# A nanobody against the helical face of a DUF4164 protein

The surface covered by this nanobody lay along the helices of a DUF4164 family protein from Pseudomonadota. It combined exposed aromatic and aliphatic side chains with many charged ones.

Target sequence: MADGNDAQRELNEITGALDVLFTLRVEFATWLEEAQSEERKEELDNVFRHVAAMEEEFQRRREAIAKQLAGG

Starting nanobody (VHH), 124 residues: EVQLVESGGGLVQPGGSLRLSCAASGRTDNVDAMGWYRQAPGKGRELVAGIDSDGSLTGYADSVKGRFTISRDNAKNTLYLQMNSLRPEDTAVYYCAFLFIGRGGGRYLVTTYWGQGTLVTVSS

Predicted structure:
Amino acid sequence: MADGNDAQRELNEITGALDVLFTLRVEFATWLEEAQSEERKEELDNVFRHVAAMEEEFQRRREAIAKQLAGG
Amino acid sequence: EVQLVESGGGLVQPGGSLRLSCAASGRTDNVDAMGWYRQAPGKGRELVAGIDSDGSLTGYADSVKGRFTISRDNAKNTLYLQMNSLRPEDTAVYYCAFLFIGRGGGRYLVTTYWGQGTLVTVSS
Repeated sequence: MADGNDAQRELNEITGALDVLFTLRVEFATWLEEAQSEERKEELDNVFRHVAAMEEEFQRRREAIAKQLAGG
Repeated sequence: EVQLVESGGGLVQPGGSLRLSCAASGRTDNVDAMGWYRQAPGKGRELVAGIDSDGSLTGYADSVKGRFTISRDNAKNTLYLQMNSLRPEDTAVYYCAFLFIGRGGGRYLVTTYWGQGTLVTVSS
């Protein structure tokens, strides 16, 4: 009985986190394109990699929860 | 080789609504993200709303959350921004953008295509 409500709550929270991560990824992409020095480009590239990796992991979690809710 | 044409801007009273459209043509099949940016006089261009390539993720600037909605239509290649509860501080030239994110030399490389912009003026 509580499992369905918990899964839906987790799905909502993950979706919110993904929207934030996506927004950061887009903003860092813009800053990376605008960067003027090699040092700045390397710094932004490093941050972009971490944001993209977190987004990918959260997308996998969202897919798993969505399948649970559809199958369950 | 991507061409973007914005439309839908105009003069509107505070509290009003506008819907911006962005028609895209050219090679859009590898786009990674699309978005609306705005630039007020004397300020830098800022991200207003973004949507990813398959439409599953959206992001908004804090100043527009709950008031603006980004969307795509099913026919593809058209991006929308529904703007509700407009305020004078929303006055700006609005640009749509298509972002292509690739790699080169072990680093991410970003290419962004911009439209020419559409002016939104919110004034009583």

Residues are numbered sequentially along each chain, without an antibody numbering scheme. At the start, the binder's CDR1 and CDR2 loops met target F22, its framework met target V26, E27 and T30, and CDR3 reached from target A29 to R49.

No binding was measured; all structures and outcomes were computed predictions. Each trial made one mutation in the parent sequence, meaning the best design up to that point.

## CDR2 and the end of CDR3

Taken on its own, I51M appeared to leave predicted binding unchanged. Both isoleucine and methionine only grazed target F22, which suggests that this CDR2 side chain had little part in the interface. The mutation was not kept.

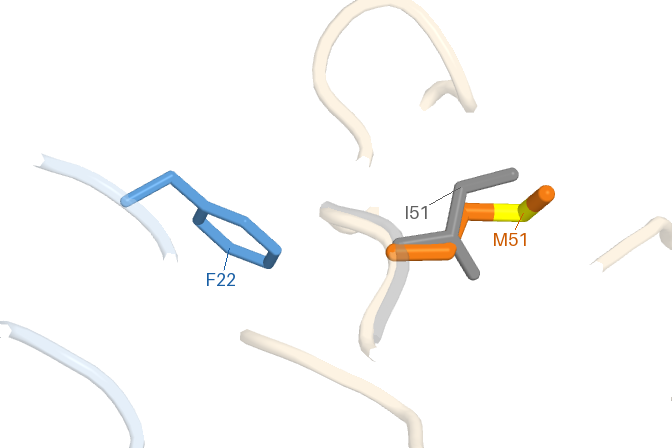
Binder mutation I51M beside target F22, with the old side chain in gray, the new one in orange and target residues in blue. Only one of the repeated predictions is pictured each time, with dashes for its possible hydrogen bonds; some don't hold up in repeat predictions, and the text doesn't count them.

With T111P, the binder was predicted to grip the target less well. The CDR3 threonine had lightly touched target E33, whereas proline brushed target A29 in a shifted pose. Binder Y37 lost its hydrogen bond to target T30, binder I101 left target F48, and binder R107 lost its salt bridge to target E38. New contacts with target R25 and L32 did not compensate. Proline restricts the backbone, so it may have reshaped the loop.

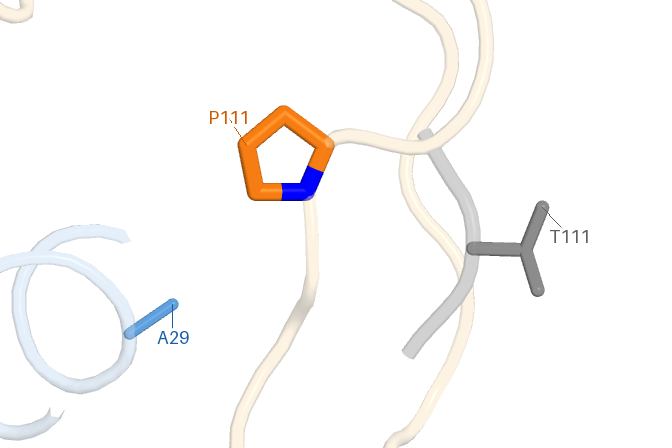
T111P near target A29, with the old binder laid onto the new pose.

When D52I was introduced into the parent sequence, predicted binding was greatly weakened. The CDR2 aspartate had rested against target F22, but the variant could not be placed reliably on the target. A hydrophobic residue might seem a natural partner for phenylalanine, and no dependable contacts were available to explain the result.

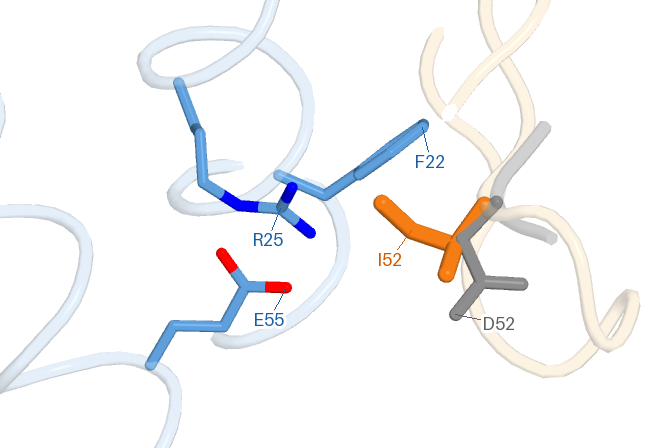
D52I laid onto the earlier pose, with target F22, R25 and E55.

The next trial concerned T112R, and modelled binding worsened. Threonine had hydrogen-bonded to target E33, including through the backbone. Arginine instead lay against target T30 and E33 and formed salt bridges with target E33 and E34. Complementary charge was evidently not enough, perhaps because exposed salt bridges repay little of the cost of ordering a long side chain.

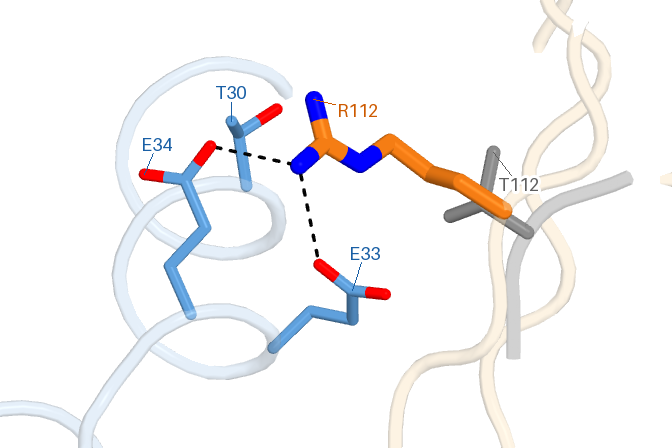
T112R with target T30, E33 and E34.

Against the target, the D52V form was predicted to perform far worse than the parent sequence. As with isoleucine, a pose with aspartate against target F22 gave way to an uncertain placement. Both replacements are nonpolar and branched at the β-carbon, and either property could have been responsible. The starting design remained the parent sequence.

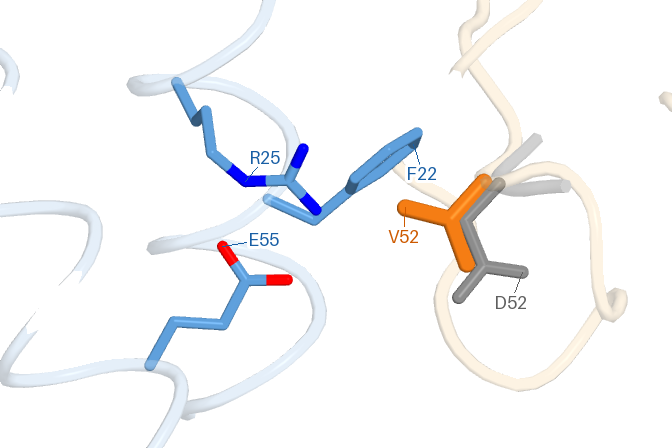
D52V laid onto the earlier pose, with target F22, R25 and E55.

## The loops around target F22

Taken on its own, A33I appeared to favor binding in the prediction. Alanine in CDR1 had contacted only target F22, while isoleucine also reached target V26, one helical turn along. The larger side chain probably covered this hydrophobic patch more fully, outweighing the loss of a backbone hydrogen bond between binder T58 and target D19. A33I was carried forward.

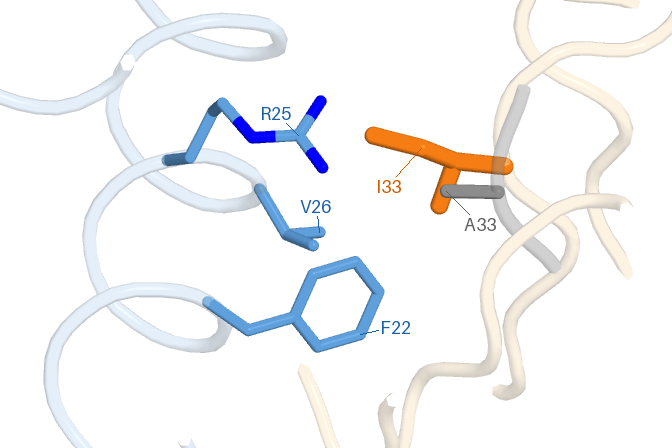
A33I with target F22, R25 and V26.

With I51M added to this new parent sequence, the binder's predicted grip stayed about the same. Either side chain again made only glancing contact with target F22, and isoleucine was retained.

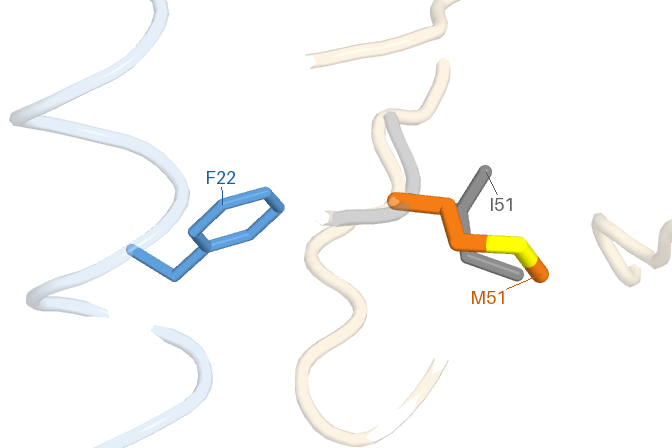
I51M in the A33I background, beside target F22.

Introducing L57W sharply weakened computed binding. The CDR2 leucine had nestled against target L18, F22, E55 and Q59. Tryptophan kept target L18 and F22 but exchanged E55 and Q59 for R62. Its broad, rigid ring may have fitted poorly where leucine bridged the target's helices, and leucine stayed.

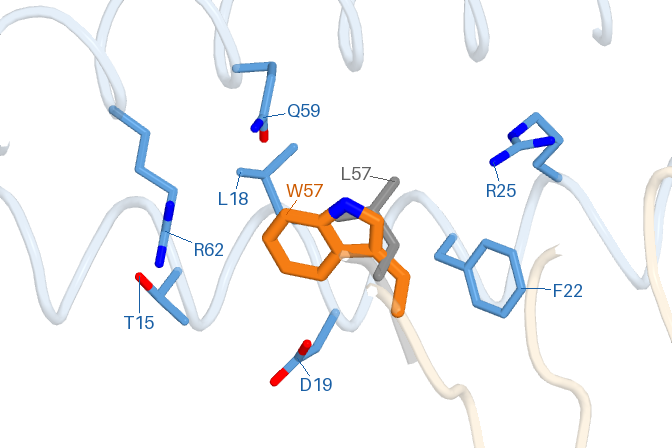
L57W among target residues including L18, F22, Q59 and R62.

## Along CDR3

In the case of T112I, predicted binding improved. Isoleucine gave up threonine's hydrogen bonds to target E33 and settled against target T30 and E33. Elsewhere, binder Y60 gained a backbone hydrogen bond to target T23, and binder V110 reached target L32. Polar residues also have nonpolar carbon atoms, and a compact aliphatic side chain plausibly suited that surface. A33I/T112I became the parent sequence.

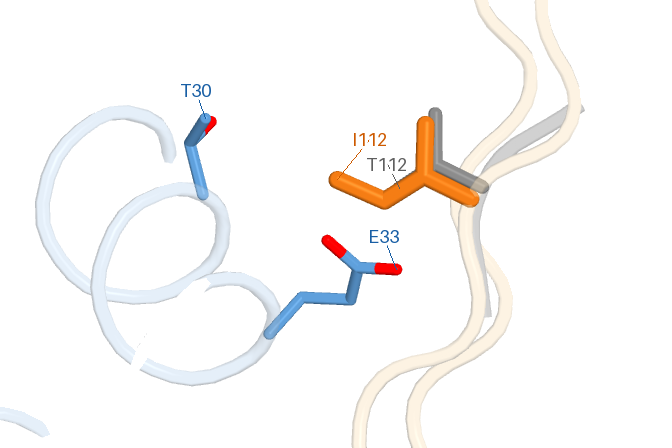
T112I with target T30 and E33.

The I101R form performed far worse than the parent sequence in the prediction. Arginine preserved isoleucine's contact with target F48 but brought a positive charge close to target R25. Although binder D32 gained a salt bridge to that same residue, binder R107 lost contact with target K41, as did binder V110 with target L32. Charge repulsion was a likely contributor, and the mutation was dropped.

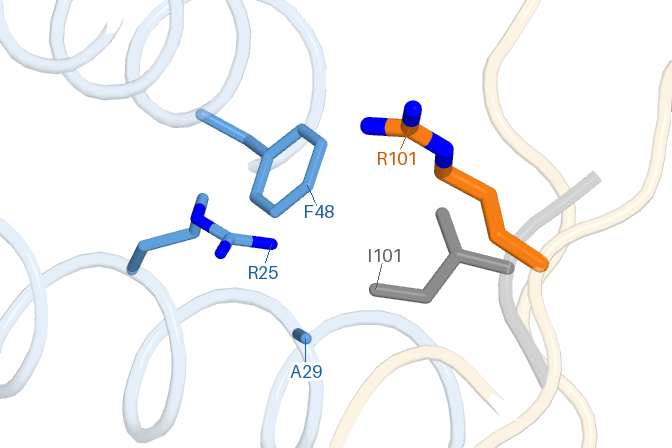
I101R with target R25, A29 and F48.

## The helix from target D19 to E33

By itself, D52S appeared neutral for predicted binding. Serine lay against target F22 as aspartate had, so the negative charge seemed dispensable. The parent sequence kept aspartate.

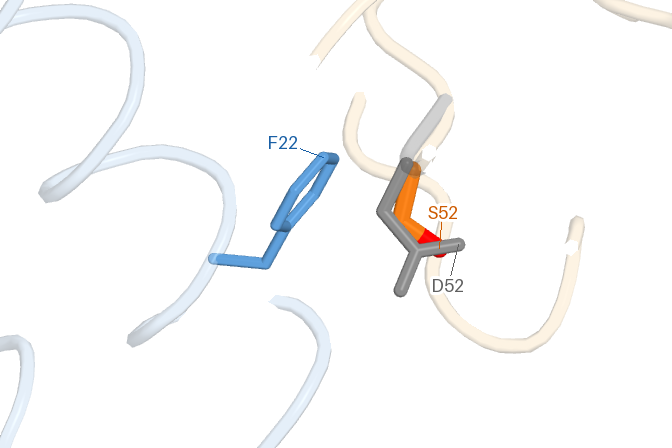
D52S beside target F22.

With G50Y, the binder was expected to grip the target far less well. Glycine had only skimmed target F22, and the tyrosine variant had no trustworthy placement. There was probably too little room for a ring at this CDR2 position, though no contacts could confirm it.

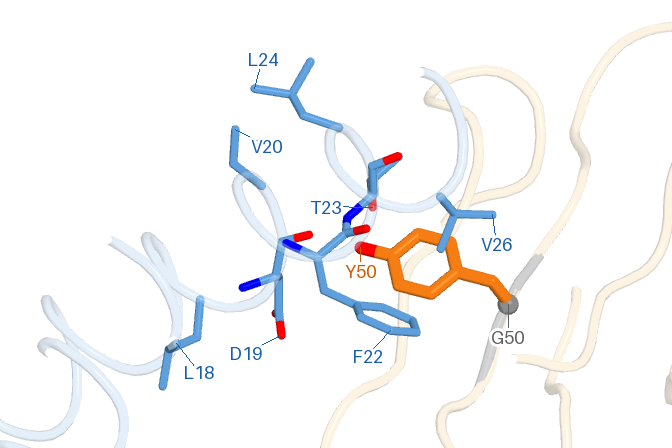
G50Y laid onto the earlier pose, with target residues including D19, F22, T23 and V26.

When I33Q was introduced into the parent sequence, modelled binding was weakened. Glutamine still touched target F22 and V26, and binder D32 gained a salt bridge to target R25. Reaching the patch was therefore apparently insufficient: a polar amide is costlier to bury against nonpolar groups than a hydrocarbon is.

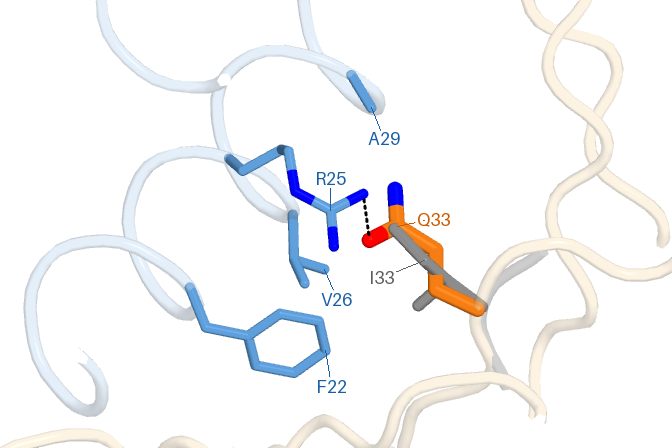
I33Q with target F22, R25, V26 and A29.

The next mutation was I112H, for which predicted binding worsened. Histidine kept isoleucine's packing against target T30 and E33 and added hydrogen bonds to both, while binder V110 lost contact with target E33. Together with threonine and arginine, this suggested that aliphatic fit mattered more here than polar bonding.

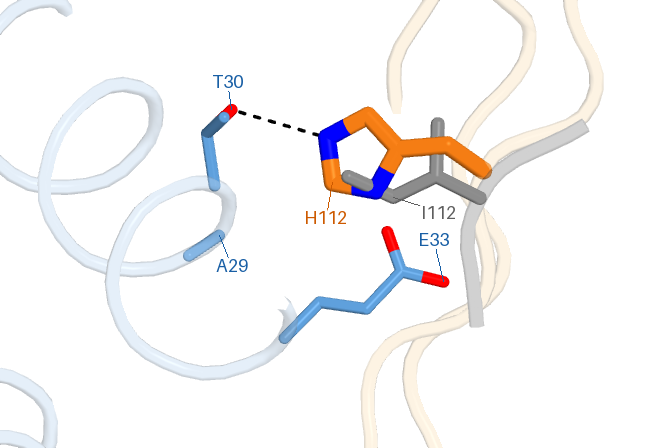
I112H with target A29, T30 and E33.

Against the target, the D52H form was computed to perform on a par with the parent sequence. Histidine maintained the contact with target F22. Since this larger residue was tolerated, size alone was unlikely to explain the isoleucine and valine results.

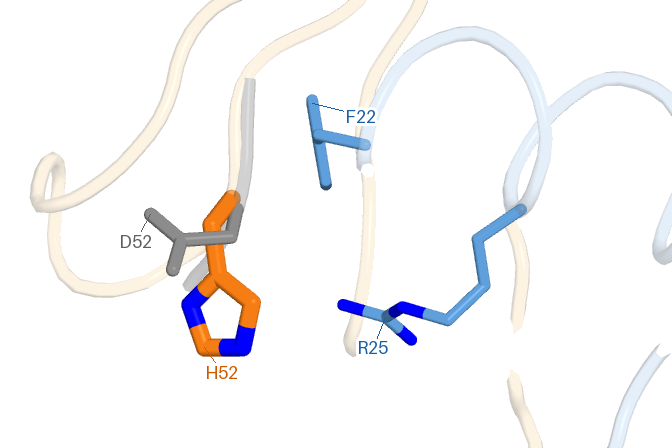
D52H with target F22 and R25.

Taken on its own, G59W appeared to disfavor predicted binding strongly. Glycine had sat just within reach of target D19, F22 and T23, whereas the variant found no convincing position on the target. A bulky indole may have prevented CDR2 from approaching the helix. The parent sequence stood unchanged.

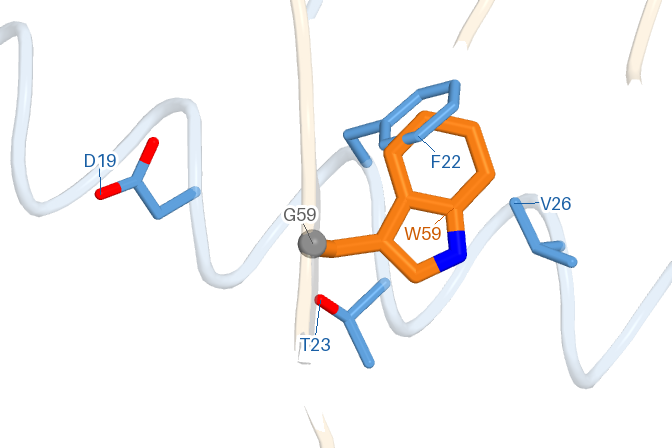
G59W laid onto the earlier pose, with target D19, F22, T23 and V26.

## The interface as a whole

The best design was A33I/T112I. Its interface was modelled with confidence, and it was predicted to bind far better than the starting nanobody.

Final sequence: EVQLVESGGGLVQPGGSLRLSCAASGRTDNVDIMGWYRQAPGKGRELVAGIDSDGSLTGYADSVKGRFTISRDNAKNTLYLQMNSLRPEDTAVYYCAFLFIGRGGGRYLVTIYWGQGTLVTVSS

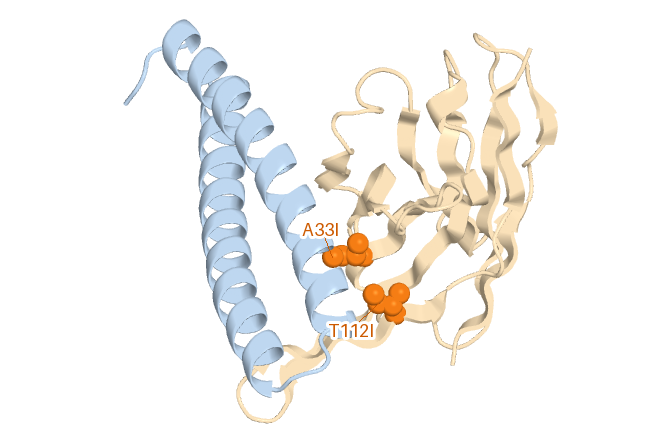
The final complex, with the target in pale blue, the binder in pale orange and the side chains changed by A33I/T112I as orange spheres.

The predictions favored medium-sized aliphatic side chains at the main packing sites: binder I33 on target F22 and V26, binder L57 on target L18 and F22, binder I101 on target F48, and binder I112 on target T30 and E33. Binder Y37, L47, R107, Y108 and V110 also made contacts but were never varied.

On the binder, position 52 accepted polar residues without β-branching, position 51 accepted isoleucine or methionine, and positions 50 and 59 fared far better as glycine than as large aromatics. The predictions also argued against tryptophan at 57, proline at 111, and a positive charge at 101, close to target R25. At binder positions 33 and 112, they favored isoleucine over the polar alternatives tried, even when those brought extra hydrogen bonds or salt bridges.